A binder for pseudouridine synthase B from Microsporidia has to solve a problem of mixed chemistry. The site offers a small nonpolar patch among acidic side chains, with polar and basic loops nearby, so the binder must cover the greasy surface while giving partners to the charged groups that it screens from water. All structures and binding effects described here are computed, and only experiments could confirm them.

The target sequence: MKSLFNKVEISSSCCLGKKDKRDINKQLGYEVLEKNETYMVHRCKNKASLISLGGSAILFCLNRKYFPTIRYLEGHGGGFYEVFLDEGALEPLCRGADVMIPGVLKYKDLIKKGFEAGDTIVVRIIGKSIVAVGEAIVGLKDMEASSRGVGIEVYHRVGDGLYTERQL

The starting design, an 80-residue minibinder: DREEEREKARLRRETERHHREAMRALRRAGVSEERRARFRARAEQLVGQMRGAADRGDAEDFQAELYKLGKLVEFAQLQA

This is the structural model for those sequences.
């Protein structure tokens, strides 16, 4: 999983259309793409797609589903489900690990809103920065019913090529 | 062309095989019926995505969704 964005290699680029902009915002449930801004779509060699504003990647797309980049989230708070992990989770995440349910439950009282399977999850180190973006394998209530297994599949993490690439 | 259609047909067959296997596994899982219903609903969503990928001949998208289905089933089996 760390290898998904180990490198970012663009094969083609084009402007994002107005209809697509509306559809993406609807999918995200938040107005991430502003009405009067011009965005570029970049197709990567690994079949992922990126949406950029001014050369900065703000969204990535896997199998027609859009996710925020960590760089975008650093400048734009709110709008996404968040989970909180202790500092000890940082090294495993950077090495490509997914998030295990016990790690999510340790700080479950900080989770503002319960999520369902398939929801986009922003992973934060408690008291610190956002370190990963992924997708819930099961909902929070199912994690609470059993504290074993992978809870969040991580697609994008600090230190990957998508994070380190300043301009597309 | 014929190679592209063979790949789509293969992915469609694999989709339905994995669908049957996932439902069998969820039926046998030691979870409440309420949880089983949620897992089945999620599995159907994922299988729907696999079908879409199969119809496009998109093996990479197919594998991505299959991975999620596998993780869901694995989670359900750990509850036994």
């Amino acid at each position: 999983m760390k290898s998904l964005f180990n490198k970012v290699e663009i094969s083609s680029s084009c402007c994002l259309g107005k209809k697509d902009k509306r559809d993406i915002n609807k999918q995200l449930g938040y107005e991430v793409l502003e009405k009067n801004e011009t965005y570029m779509v970049h197709r990567c060699k690994n079949k992922a797609s990126l949406i950029s504003l001014g050369g900065s990647a703000i969204l990535f797309c896997l199998n027609r589903k859009y996710f925020p980049t960590i760089r975008y989230l650093e400048g734009h708070g709110g709008g996404f489900y968040e989970v909180f992990l202790d500092e000890g989770a940082l090294e495993p995440l950077c090495r490509g690990a997914d998030v295990m349910i016990p790690g999510v439950l340790k700080y479950k009282d900080l989770i503002k809103k319960g999520f369902e399977a398939g929801d986009t999850i922003v992973v934060r180190i408690i008291g610190k920065s956002i370190v990963a973006v992924g997708e819930a394998i099961v909902g929070l209530k199912d994690m609470e019913a059993s504290s074993r297994g992978v809870g969040i599949e991580v697609y994008h993490r600090v230190g990957d090529g998508l994070y380190t690439e300043r301009q597309l | 062309d014929r190679e592209e259609e063979r790949e789509k047909a293969r992915l469609r067959r694999e989709t339905e095989r994995h669908h049957r296997e996932a439902m069998r596994a969820l039926r046998r899982a030691g979870v409440s019926e309420e949880r089983r219903a949620r897992f089945r609903a999620r599995a159907e969503q994922l299988v729907g995505q696999m079908r879409g990928a199969a119809d496009r001949g998109d093996a990479e998208d197919f594998q991505a969704e299959l991975y999620k289905l596998g993780k869901l089933v694995e989670f359900a089996q750990l509850q036994a």

The binder meets the site with its second and third helices. Each round mutates the current lead, which at first is the starting design.

## Round 1: R35V and F75L

The binder's R35, in helix 2, forms a salt bridge with target D142, hydrogen bonds to its backbone and rests against A145. Its F75, in helix 3, lies on target I101, V138 and D142. In silico, R35V with F75L should lower affinity for the target.

V35 only grazes target D142 and A145, while L75 keeps I101 and V138 and reaches G149. The lost salt bridge and the lost ring are both plausible costs, and this pair cannot separate them. The starting design remains the current lead.

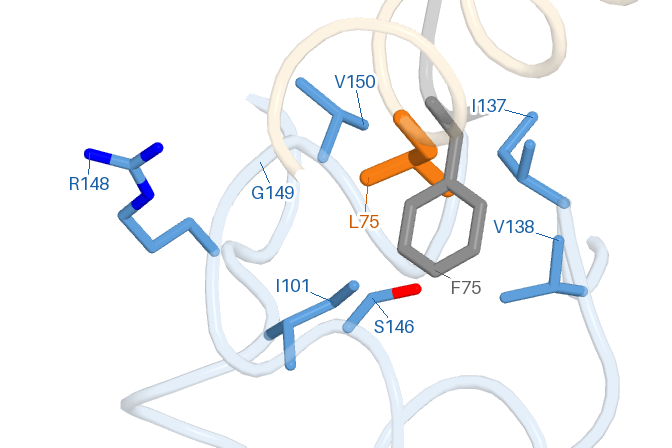
F75L, with the old side chain in gray, the new one in orange, and target residues including I101, V138 and G149 in blue. Only one of the repeated predictions is pictured each time, with dashes for its possible hydrogen bonds; the text goes by what most predictions agree on, which may be fewer bonds.

## Round 2: Y67R

The binder's Y67, in helix 3, touches target M1 and E153 and hydrogen bonds to D98. With Y67R, the predicted affinity of the binder for the target rises.

R67 makes no steady contact in this model, but the binder's K71 gains a salt bridge with target E153. A positive charge probably suits the acidic surroundings of target D98 and E153 better than an aromatic ring does. Y67R is carried forward.

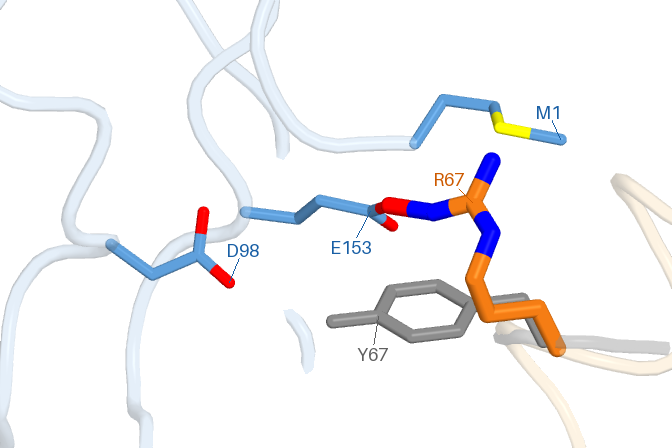
Y67R beside target M1, D98 and E153.

## Round 3: R56I

In helix 2, the binder's R56 hydrogen bonds to target N63 and lies against R64, despite their like charges. In the presence of R56I, modelled binding appears greatly diminished.

I56 finds no lasting partner, and the binder's E60 loses its contact with target K47. The arginine's reach and hydrogen bonding seem to be worth more than relief from charge repulsion. R56 stays.

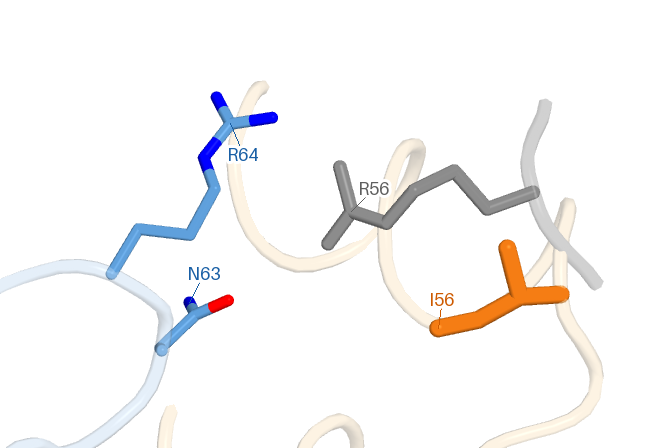
R56I with target N63 and R64.

## Round 4: Q79S

The binder's Q79, in the loop at the end of the chain, hydrogen bonds to target S146. The Q79S form is predicted to grip the target about as tightly.

S79 also bonds to target S146, which suggests that a short polar side chain can do this job as well as a long one. The current lead keeps Q79.

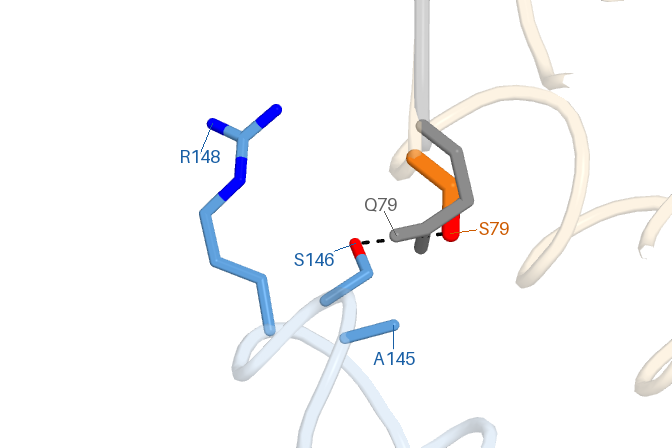
Q79S near target A145, S146 and R148.

## Round 5: E65K

This mutation reverses the charge of the binder's E65, a helix 3 residue that rests against target N63 and hydrogen bonds to it. On the prediction, I'd call E65K a heavy loser for binding.

K65 bonds to the backbone of target N63 but no longer nestles against the residue. It also brings positive charge toward a loop that carries target R64, which may add to the cost. The mutation is dropped.

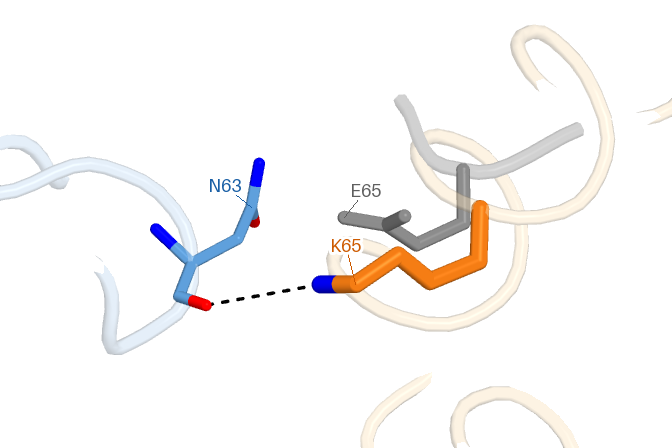
E65K next to target N63.

## Round 6: R38D and R42L

Both binder arginines sit in helix 2. R38 pairs with target D142, close to K141, and R42 pairs with target E135 and touches A117. In silico, R38D with R42L should sharply lower affinity.

The model cannot place this variant reliably, so there are no new contacts to read. Removing two salt bridges and setting a carboxylate near target D142 probably spoils the charge match, though neither mutation can be blamed alone. Both arginines stay.

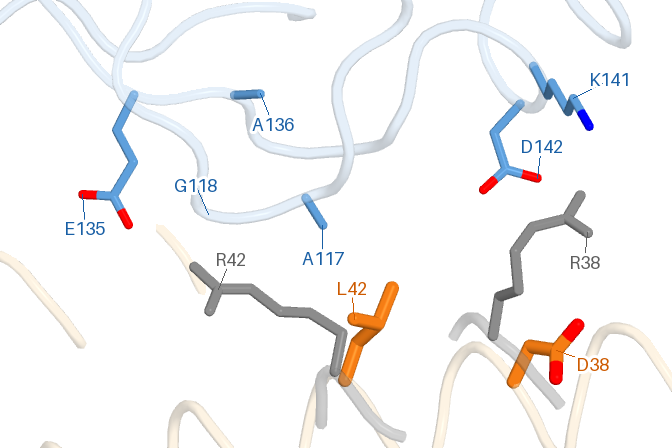
R38D and R42L with target residues including A117, E135, K141 and D142.

## Round 7: F75W

This mutation enlarges the binder ring that covers target I101, V138 and D142. With F75W, the computed affinity falls steeply.

No trustworthy bound arrangement emerges, so contacts cannot explain the result. One reasonable inference is that the double ring of tryptophan is too bulky for this patch. The current lead is unchanged.

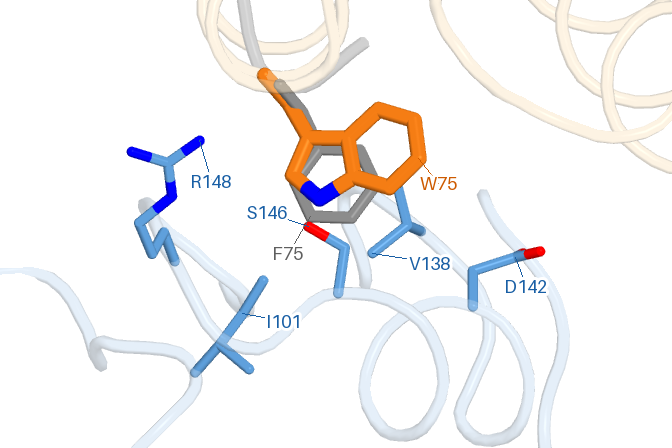
F75W among target I101, V138, D142, S146 and R148.

## Round 8: F39L

The binder's F39, in helix 2, leans on target D142. In the presence of F39L, predicted binding appears greatly enhanced.

L39 only brushes target V138, but the binder's R35 gains a salt bridge with target E144 and a hydrogen bond to S147, while its R42 loses the bridge to target E135. Taking a bulky ring away from a carboxylate may let the neighboring polar groups settle better, although these mixed changes do not fully explain so large a gain. F39L joins Y67R in the current lead.

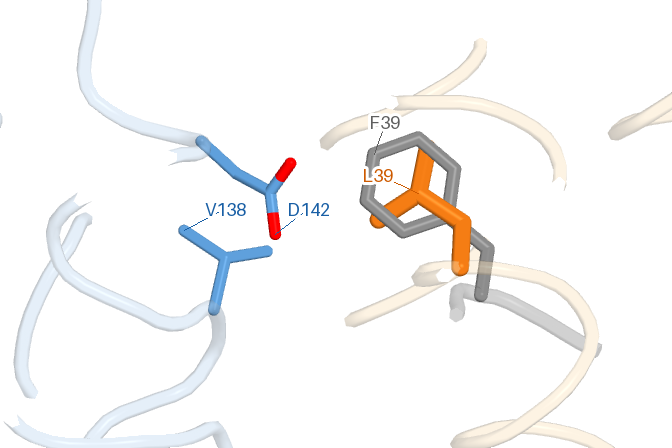
F39L beside target V138 and D142.

## Round 9: L78E

Near the end of helix 3, the binder's L78 lightly touches target R148 and G149. The L78E form is expected to grip the target less tightly.

E78 lies against target R148 without forming a salt bridge, and the binder's K71 loses its packing against target E153. A nearby opposite charge apparently does not make up for the loss of leucine. L78 stays.

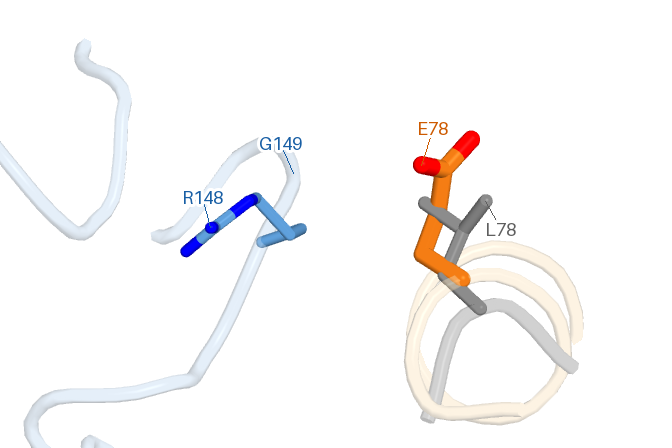
L78E with target R148 and G149.

## Round 10: L39V and F75V

The binder's L39 grazes target V138, and its F75 covers target I101 and V138. Going by the model, I'd call L39V with F75V a loser for binding by a wide margin.

V39 has no steady contact, and V75 holds only target V138. The binder shifts on the site, and its R35 lets go of target E144 and S147. Valine is short and favors helices less than leucine does, which could matter at either position. Neither mutation is kept.

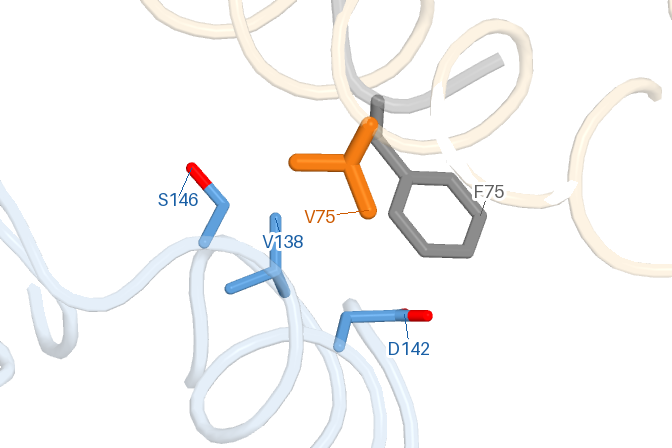
F75V with target V138, D142 and S146, the old binder laid onto the new pose.

## Round 11: L78S

Here a small polar residue replaces the binder leucine that skims target R148 and G149. In silico, L78S should lower affinity considerably.

S78 scarcely reaches target R148, and two hydrogen bonds disappear, from binder R35 to target S147 and from binder Q79 to the backbone of target R148. Leucine may help by steadying the end of the helix beside this loop. The mutation is set aside.

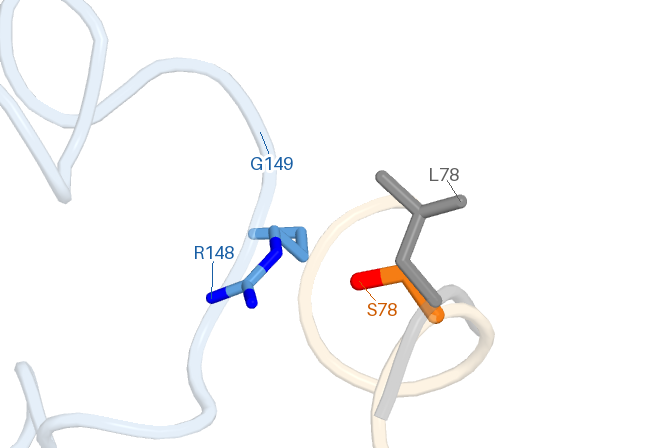
L78S near target R148 and G149.

## Round 12: E60Q and K68G

In helix 3, the binder's E60 makes glancing contact with target K47 and N63, and its K68 forms a salt bridge with target E135. With E60Q and K68G, the predicted affinity falls a long way.

Q60 rests on target K47, and G68 hardly touches target E153. The binder's R42 takes up the bridge to target E135, but its R35 loses target E144 and S147. Glycine removes a charge and tends to loosen a helix, a likely cost, though E60Q may contribute too. Both are discarded.

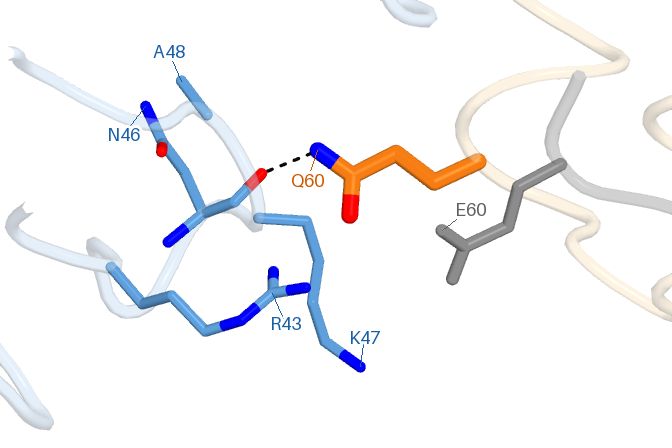
E60Q beside target R43, N46, K47 and A48.

## Round 13: R56E and K71Y

The binder's R56 now sits near the like charge of target R64, and its K71, in helix 3, lies across target I137 and E153. In the presence of R56E and K71Y, computed binding appears much diminished.

E56 barely meets target R64. Y71 keeps the lysine's contacts, adds target V150 and hydrogen bonds to D98, while the binder's R35 loses target E144 and S147. Extra local contacts need not mean a better interface. Given round 3, losing R56 is a plausible cause, but the effect of K71Y alone is unknown. Neither is kept.

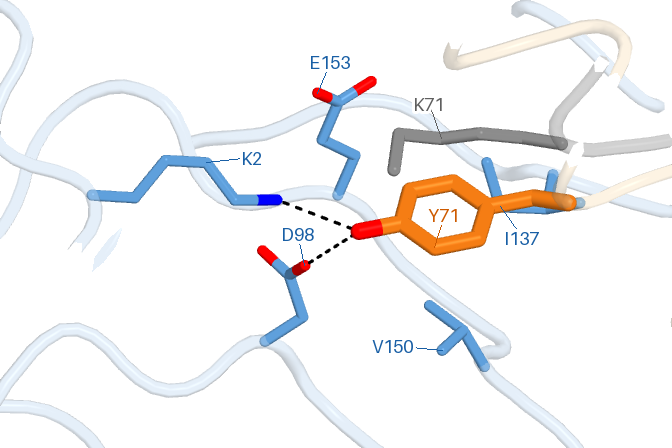
K71Y among target K2, D98, I137, V150 and E153.

## Round 14: L78D

This mutation puts a short acid in place of the binder leucine at the edge of target R148 and G149. The L78D form is predicted to grip the target less tightly.

D78 only brushes target R148 and nothing changes elsewhere, so the contacts explain little. Both acids cost less than serine, perhaps because attraction to target R148 partly offsets the loss of a nonpolar, helix-favoring residue. L78 remains.

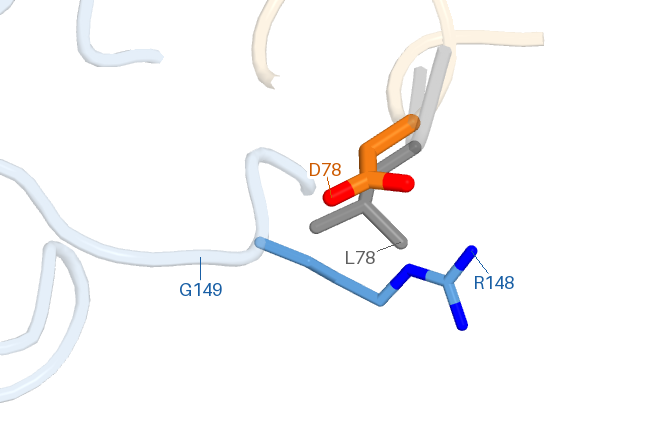
L78D next to target R148 and G149.

## Round 15: E60Q and R67W

In the current lead, E60 lightly touches target K47 and N63, and R67 forms a salt bridge with target E153. As modelled, I'd call E60Q with R67W a major loser for binding.

Q60 leans on target K47. W67 lies against target E153 and hydrogen bonds to it, but the charge pair is gone, as are the binder's contacts from K71 to target E153 and from D61 to target N63. This fits the preference for a cation seen in round 2, although E60Q again prevents a clean assignment. The pair is dropped.

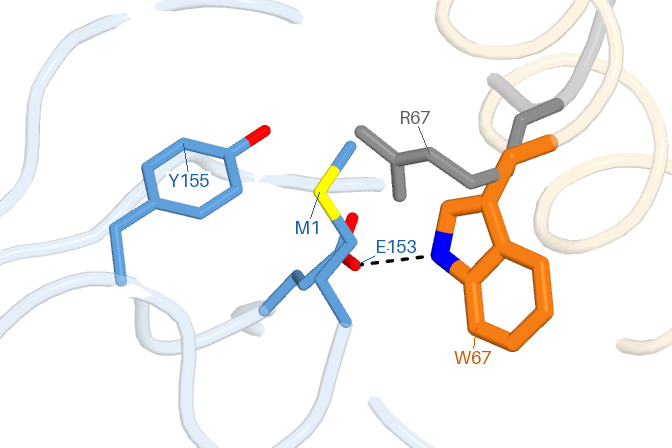
R67W with target M1, E153 and Y155.

## Round 16: E60F and F75Y

The binder's E60 skims target K47 and N63, and its F75 sits on target I101 and V138. In silico, E60F with F75Y should raise affinity for the target.

F60 settles against target L4, N46, K47 and L62. Y75 keeps target I101 and V138, adds D142 and S146, and hydrogen bonds to the backbone of D142, a partner that the binder's R35 gives up. Binder R42 regains its bridge to target E135, and binder Q49 bonds to target N63. F60 probably buries surface that glutamate leaves unused, while Y75 adds a polar anchor with little extra bulk. The credit cannot be divided, and both mutations are carried forward.

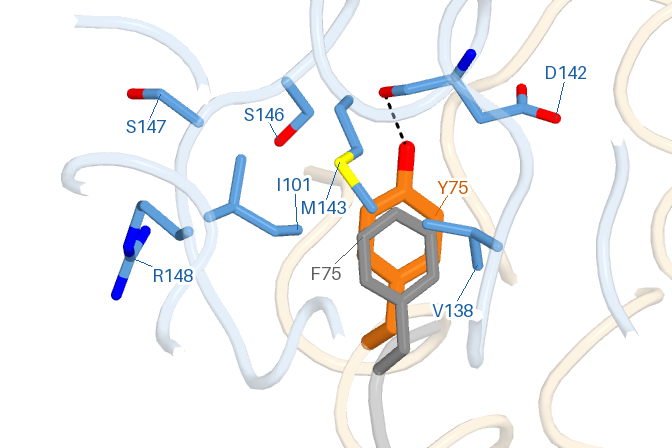
F75Y among target residues including I101, V138, D142 and S146.

## What the predictions favor

The best design of the series carries F39L, E60F, Y67R and F75Y. Its interface is modelled with confidence, and it is predicted to bind far better than the start.

Its sequence: DREEEREKARLRRETERHHREAMRALRRAGVSEERRARLRARAEQLVGQMRGAADRGDAFDFQAELRKLGKLVEYAQLQA

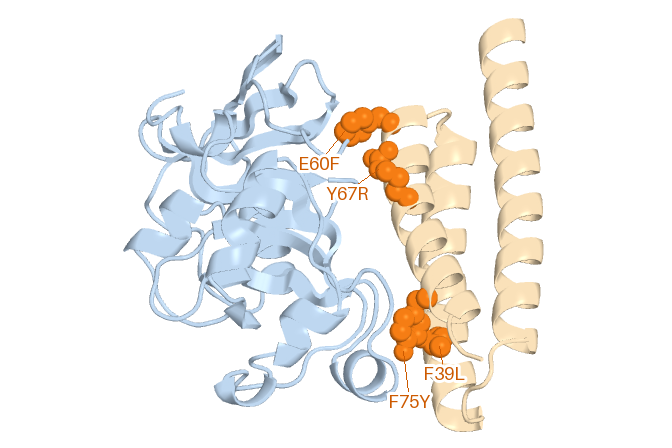
The whole final complex, with the target in pale blue, the binder in pale orange and the side chains that differ from the start as orange spheres.

The predictions favor two aromatic anchors on the binder's helix 3, best seen as a pair: tyrosine at 75 over target I101 and V138, and phenylalanine at 60 against target L4 and L62. Around them, positive side chains answer the target's acids, with binder R35 and R38 facing target D142, binder R42 and K68 facing target E135, and binder R67 and K71 facing target E153. Several of these are tested only in double mutations, so their individual worth is uncertain. Binder R56 and E65 supply hydrogen bonds to target N63. Leucine is preferred at binder positions 39 and 78 despite little direct contact, and position 79 accepts either glutamine or serine.

In the binder, the predictions argue against tryptophan at 75, an aromatic ring at 39 or 67, isoleucine at 56, lysine at 65, and serine or an acid at 78. They also disfavor combinations that shrink the side chain at 75 or strip positive charge from the face that meets the target's acids.